Client: The target is a glycosyltransferase from Enterobacteriaceae: MQQSRLYAEAAKIIKEKYPHVEFSLLGPIITNNPFAIDEREINNWEELGVIEYLGHSDNVAEVLIGYDCVVLPSFYREGVPKSLLEAAASGKIIITTDNIGCRDAVIDGVTGFLCKPKSLESLLEAFYKVLQLDYNSFIKMKVDARKLAQEKFDENIIIEEYLKTASN

The starting minibinder is: GEEEMKKMLKKLIDKFDDYLADKIDKGELTEKEQLVARYLDPEIELKVFSKYIEETGSPDASLEEFEEIADEAAEEIEKKLNQ

Predicted starting complex, target first:
Amino acid sequence: MQQSRLYAEAAKIIKEKYPHVEFSLLGPIITNNPFAIDEREINNWEELGVIEYLGHSDNVAEVLIGYDCVVLPSFYREGVPKSLLEAAASGKIIITTDNIGCRDAVIDGVTGFLCKPKSLESLLEAFYKVLQLDYNSFIKMKVDARKLAQEKFDENIIIEEYLKTASN
Amino acid sequence: GEEEMKKMLKKLIDKFDDYLADKIDKGELTEKEQLVARYLDPEIELKVFSKYIEETGSPDASLEEFEEIADEAAEEIEKKLNQ
Repeated sequence: MQQSRLYAEAAKIIKEKYPHVEFSLLGPIITNNPFAIDEREINNWEELGVIEYLGHSDNVAEVLIGYDCVVLPSFYREGVPKSLLEAAASGKIIITTDNIGCRDAVIDGVTGFLCKPKSLESLLEAFYKVLQLDYNSFIKMKVDARKLAQEKFDENIIIEEYLKTASN
Repeated sequence: GEEEMKKMLKKLIDKFDDYLADKIDKGELTEKEQLVARYLDPEIELKVFSKYIEETGSPDASLEEFEEIADEAAEEIEKKLNQ
């Protein structure tokens, strides 16, 4: 909803300076909520080349294979979302908000970056930090993200994510 | 069986991540190892790690064996990227 619009605004700005960066949106379209992102907004973002809409997936880890970074700028109080656990287990750099639950999936500056909820400026700052990493730091952050998942979360979650994405 | 394989995979993954982290800190990643660390592709890693465990019966790889594992994983990533 509001986080998707914030993400799309940030993506538009980043693509002006870094046109090679790809932004994708994963999740269902909720049509019975007047504050939800409707299909017309998604279509407009795709027509402008800002975002590729990926739809919904019951196997997030499989979708994430082609991506470096997972962004969840939530402003609601939640436990650690399953999607962030899956991202960490797959060695993705995580950008999320500094709130209870979400912050537990990230060590700021080591495995990803924390941003302020509802702040385009803070989200952009986090994007720039990732984009400005030298290659060794970028790769190290991804490896450290997976190590964090093994240390902090159920040890079986990483293996089960592997089993979900493998067909043999 | 299945629980034992999961335990061995987990141990091998943890040790492999330590191997990569150490080489990153020293600036010693090979080009193939850089590719593996960039993607950390679960499907490819499961395939390669499971093969290693099936062949050796052990999750305990030497540094030389980790280099071979990384080379094999990198080759699979390259095939996938060329599709």

Consultant: Every structure and binding effect we discuss is predicted by computation, not measured.

Client: The first round is D17Q. Binder Asp17, in helix 1, lies against the target's Arg146 and Lys147 and forms a salt bridge with Arg146. What happens?

Consultant: It is predicted to be tolerated, and the starting design remains the incumbent. Gln17 only grazes target Val143, Arg146 and Gln150. The binder shifts and its Leu40 gains a backbone hydrogen bond to Arg146, which may offset the lost bridge.

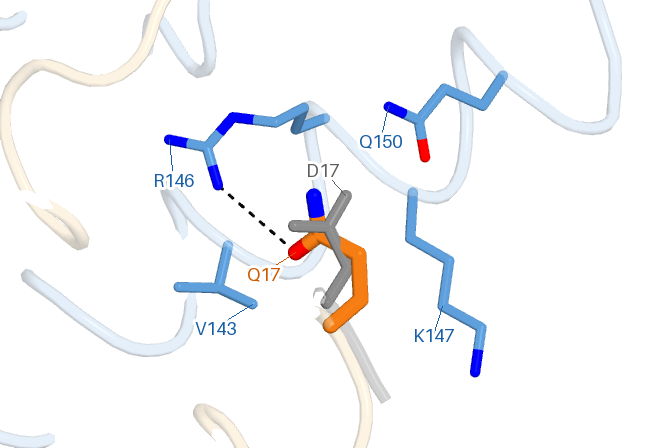
D17Q beside target Val143, Arg146, Lys147 and Gln150, with the old side chain gray, the new one orange and target residues blue. Throughout, dashed lines are the polar contacts of just the one model drawn; the description keeps to bonds found in a majority of the models.

Client: What about R38M with P42G? Binder Arg38, in helix 2, pairs with target Asp68, touches Phe138 and Ile139, and makes a backbone hydrogen bond to Lys142. Binder Pro42, opening helix 3, rests on target Tyr162.

Consultant: The pair ranks far worse, with no reliable placement on the target. Methionine cannot form the salt bridge and glycine may loosen the helix, but either substitution could be responsible.

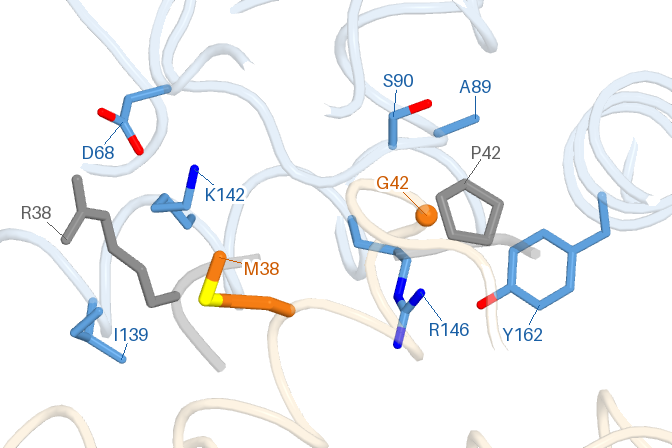
R38M and P42G overlaid on the earlier pose, near target Asp68, Ile139, Lys142 and Tyr162.

Client: And P42I alone, at that contact with target Tyr162?

Consultant: It is predicted to be severely damaging, and the binding arrangement becomes uncertain. Proline suits a helix's first turn, and a branched side chain probably cannot reproduce its compact shape or backbone constraint.

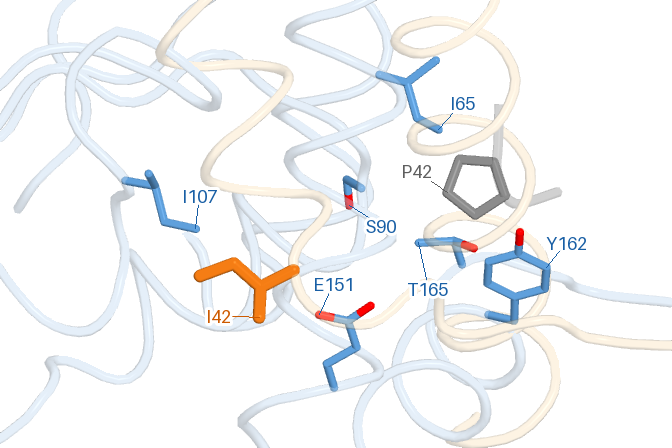
P42I overlaid on the earlier pose, near target Ile65, Ser90 and Tyr162.

Client: Binder Leu40, in the loop before helix 3, sits against target Val143 and Arg146. How does L40D fare?

Consultant: The modelled interaction gets much weaker, and no dependable pose emerges. Although arginine is positive, leucine probably uses its hydrocarbon stem, together with the valine, as a greasy surface. Burying a carboxylate there would be costly.

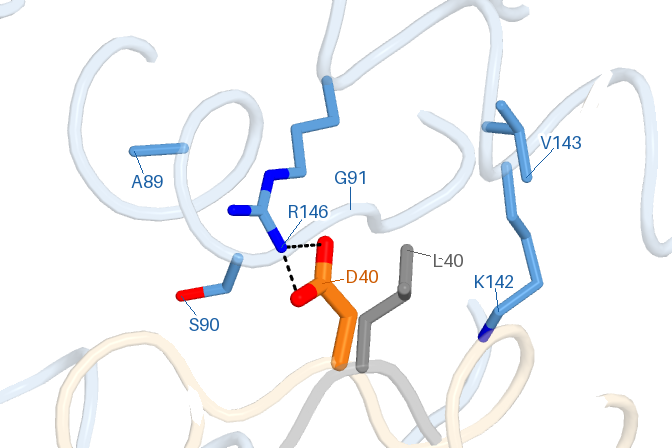
L40D with target Gly91, Lys142, Val143 and Arg146.

Client: Next come K6E and F16P, both in helix 1. Binder Lys6 touches target Ile159 and Leu163, while binder Phe16 just brushes Arg146.

Consultant: Together they are computed to be highly unfavorable, leaving no trustworthy pose. Proline could break the helix, and glutamate may suit that nonpolar patch poorly. Their effects cannot be separated.

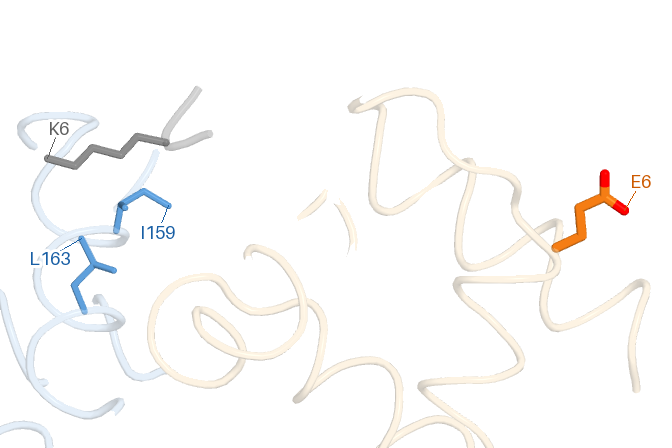
K6E overlaid on the earlier pose, with target Ile159 and Leu163.

Client: What does K80M do? Binder Lys80, in helix 4, hardly reaches target Ile65.

Consultant: It ranks about level, so it is not kept. Met80 settles against Ile65, a reasonable nonpolar match, but binder Lys10 loses its salt bridge to target Glu155. The changes may cancel.

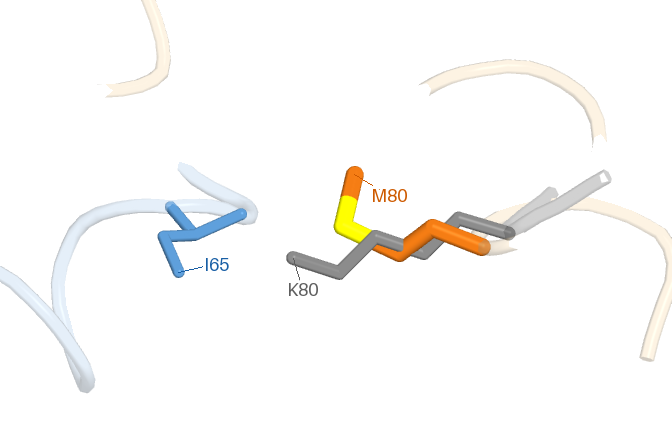
K80M beside target Ile65.

Client: How about P42L, again replacing the proline that meets target Tyr162?

Consultant: It is inferior by the score, though less so than isoleucine, and its placement is unreliable. Leucine is generally comfortable in helices, so this suggests a need for proline's particular geometry.

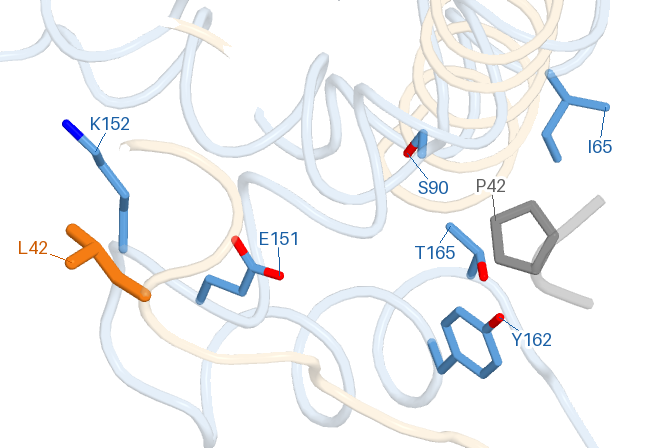
P42L overlaid on the earlier pose, near target Ile65, Ser90 and Tyr162.

Client: Now D14Y with D41F. Binder Asp14, in helix 1, skims target Gln150, and the binder's loop residue Asp41 skims Ile65.

Consultant: The pair is predicted to be tolerated, without displacing the incumbent. Phe41 lies against Ile65, while Tyr14 only grazes Gln150 and Glu151. Binder Leu40 and Pro42 gain contacts as Leu20, Gln34 and Leu46 lose some, so the rings seem merely to redistribute the packing.

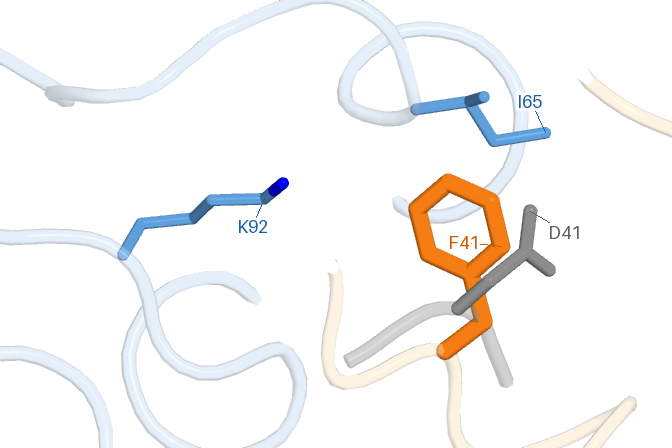
D41F with target Ile65 and Lys92.

Client: Binder Asp18, in helix 1, forms a salt bridge with target Lys147. What follows from D18P?

Consultant: The modelled interaction gets weaker, and the pose is no longer well defined. Proline removes the charge and interrupts the helix's backbone hydrogen bonding, and either could explain it.

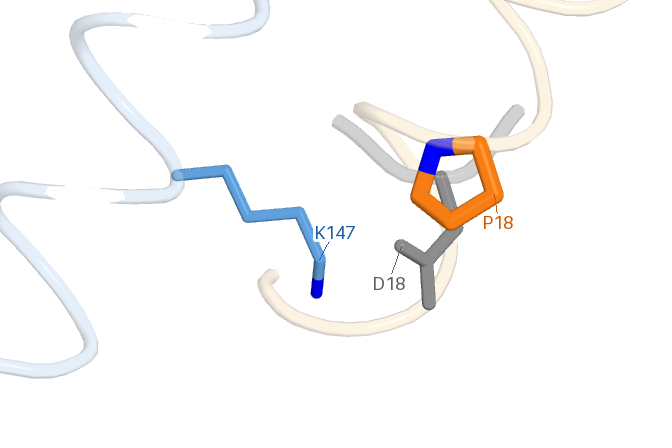
D18P beside target Lys147.

Client: And E45W? Binder Glu45, in helix 3, has a salt bridge to target Arg146 and a hydrogen bond to Tyr162.

Consultant: The ranking is essentially unchanged, and glutamate stays. Trp45 leans on Arg146, and an aromatic face against arginine plausibly compensates for the lost polar bonds. Salt bridges also trade places, with binder Lys6 gaining target Glu160 and binder Lys10 losing Glu155.

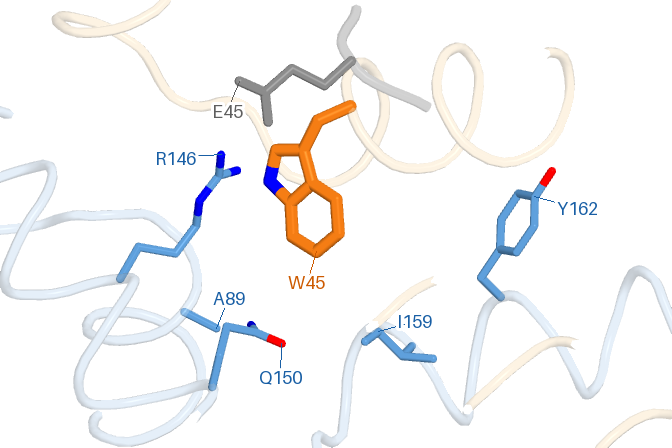
E45W with target Arg146, Gln150, Ile159 and Tyr162.

Client: What about K6Y, where the binder's lysine lies on target Ile159 and Leu163?

Consultant: It is predicted to be advantageous and becomes the incumbent. Tyr6 keeps those neighbors, adds target Asn156 and Glu160, and hydrogen-bonds to the backbone of Asp154 and Asn156. Binder Glu2, Met5 and Leu9 also reach the Ile159 and Leu163 patch, although Lys10 loses its contacts. A large, uncharged side chain probably covers this surface better.

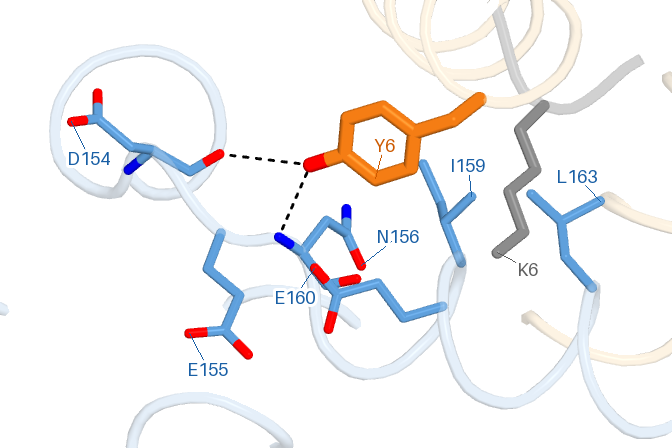
K6Y among target Asp154, Asn156, Ile159, Glu160 and Leu163.

Client: On that background, the next round is D17I. Binder Asp17 now touches target Val143, Arg146 and Lys147, still with its salt bridge to Arg146.

Consultant: This ranks better and is carried forward. Ile17 rests on Arg146 and Lys147, presumably along their hydrocarbon stems. Since glutamine made little difference earlier, nonpolar packing seems to matter more than simply removing the charge. Binder Arg38, Tyr39 and Pro42 gain contacts too, while Tyr6 loses its bond to target Asp154.

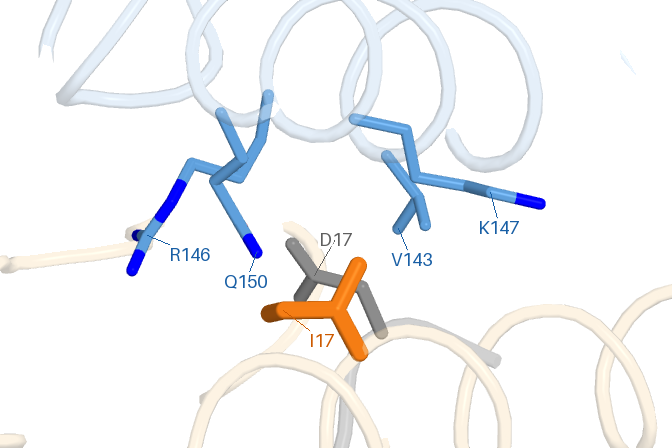
D17I with target Val143, Arg146, Lys147 and Gln150.

Client: How do A21L and Y39H do together? Binder Ala21, in helix 1, scarcely reaches target Val143 and Lys147. The binder's loop residue Tyr39 lies on Ile65 and Gly66.

Consultant: The pair is superior by the score, and both join the incumbent. Leu21 reaches far enough to cover Val143 and Lys147, while His39 hydrogen-bonds to the backbone of Ile65. Either or both could account for the gain.

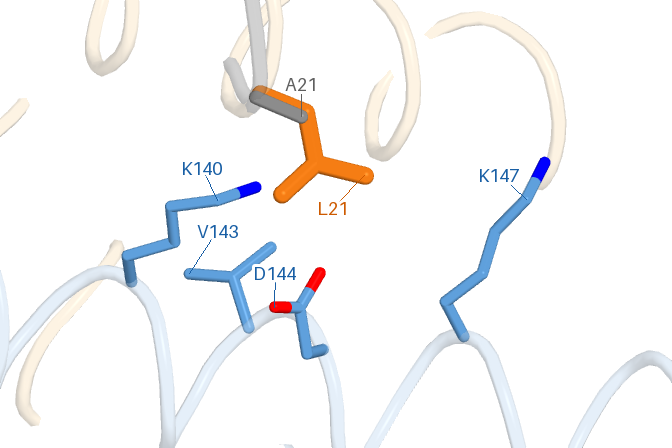
A21L with target Lys140, Val143, Asp144 and Lys147.

Client: In this incumbent, binder Tyr6 touches target Ile159. What does Y6L do?

Consultant: It is computed to be about neutral, so tyrosine stays. Leu6 meets target Tyr162 instead. That suggests hydrophobic bulk is enough here and tyrosine's hydroxyl is dispensable.

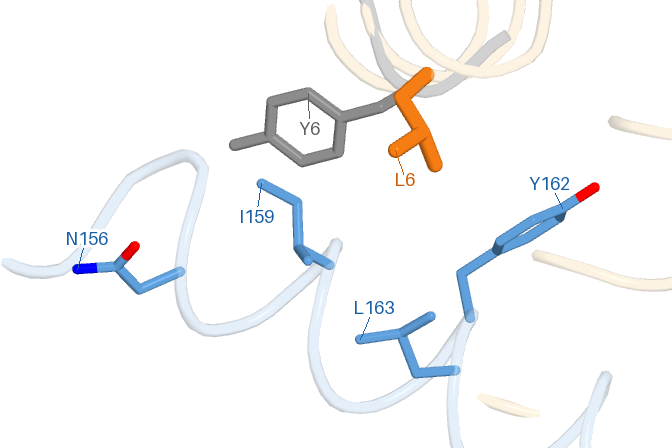
Y6L near target Asn156, Ile159, Tyr162 and Leu163.

Client: Next is P42S with L46D, both in helix 3. Binder Pro42 now contacts target Ser90 and Ile158, and binder Leu46 contacts Ile159 and Tyr162.

Consultant: The combination is computed to be unfavorable and is dropped. Ser42 hydrogen-bonds to target Glu155, while Asp46 finds no lasting partner. Despite some gains elsewhere, binder Leu21, Asp25 and Leu40 lose their respective contacts with target Lys147, Lys140 and Val143. Losing proline may unsettle the neighboring loop, but this round alone cannot assign the blame.

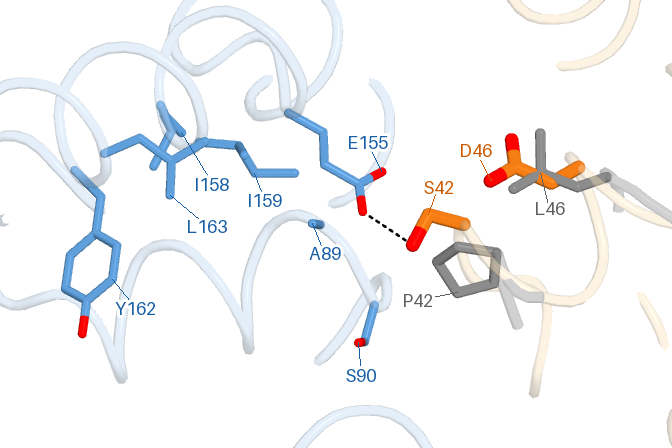
P42S and L46D with target Ser90, Glu155, Ile158, Ile159 and Tyr162.

Client: Binder Asp14 now hydrogen-bonds to target Gln150. What happens with D14E?

Consultant: It is predicted to be tolerated, and the incumbent stands. Glu14 lies against Gln150 but brings its negative charge near target Asp154, so the extra length appears to offer no net benefit.

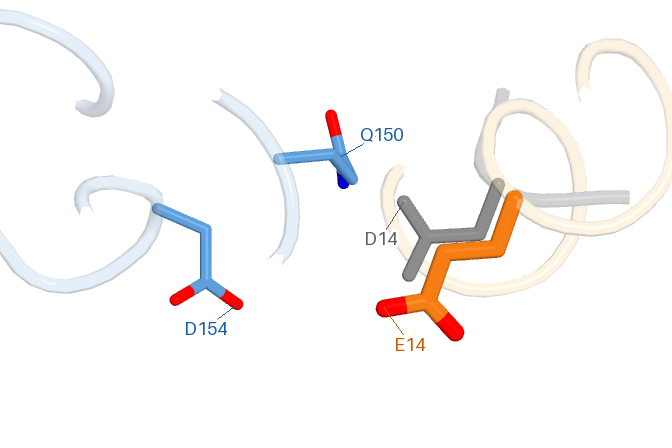
D14E with target Gln150 and Asp154.

Client: And L46D by itself, replacing the leucine against target Ile159 and Tyr162?

Consultant: The modelled interaction gets stronger, and the substitution is kept. Asp46 has no steady partner on the target. Binder Asp14 gains packing against target Gln150, and Leu21 loses Lys147, but these contacts do not really explain the gain. The result does point to P42S as the liability in the earlier pair.

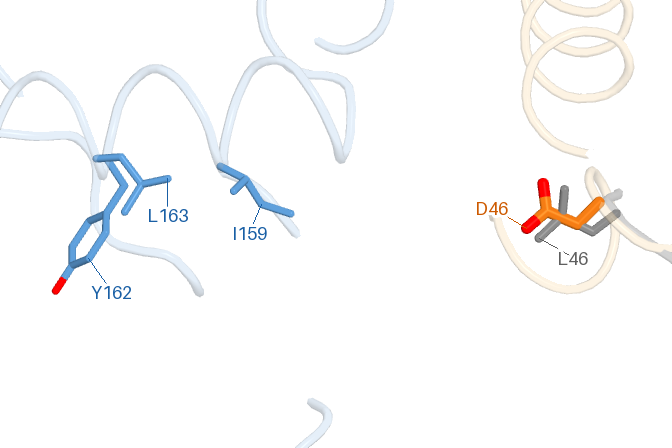
L46D with target Ile159, Tyr162 and Leu163.

Client: Which design comes out best overall?

Consultant: The one carrying K6Y, D17I, A21L, Y39H and L46D. It ranks far better than the start, and its interface is predicted with confidence.

Its sequence is: GEEEMYKMLKKLIDKFIDYLLDKIDKGELTEKEQLVARHLDPEIEDKVFSKYIEETGSPDASLEEFEEIADEAAEEIEKKLNQ

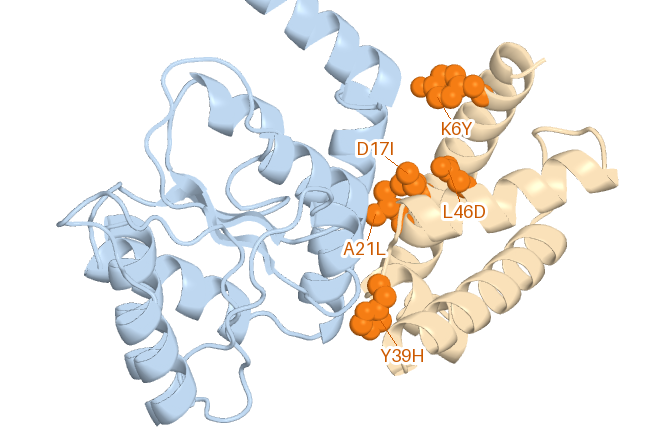
The whole final complex, with the target pale blue, the binder pale orange and side chains that differ from the start as orange spheres.

Client: So what does this target want from a binder?

Consultant: The predictions favor nonpolar cover for the target helix that carries Val143, Arg146 and Lys147. Binder Ile17, Leu21, Ile24 and Leu40 provide it, with Ile24 extending to target Ile139. Even the target's positive residues seem to welcome hydrophobic partners along their stems. Binder position 6 favors a bulky, uncharged residue, either tyrosine or leucine.

Polar contacts surround this core. Binder Asp18 pairs with target Lys147, Asp25 with Lys140, Arg38 with Asp68, Lys10 with Asp154 and Glu45 with Arg146, although tryptophan also serves at 45. Binder Asp14 hydrogen-bonds to target Gln150, and His39 to the backbone of Ile65. Several of these were never changed alone, so their individual worth is uncertain.

The predictions also favor keeping proline at binder position 42, and aspartate over leucine at 46. They argue against a negative charge at 40 and against proline within helix 1. Extra hydrophobic contact with target Ile65, from position 41 or 80, brings no clear predicted gain.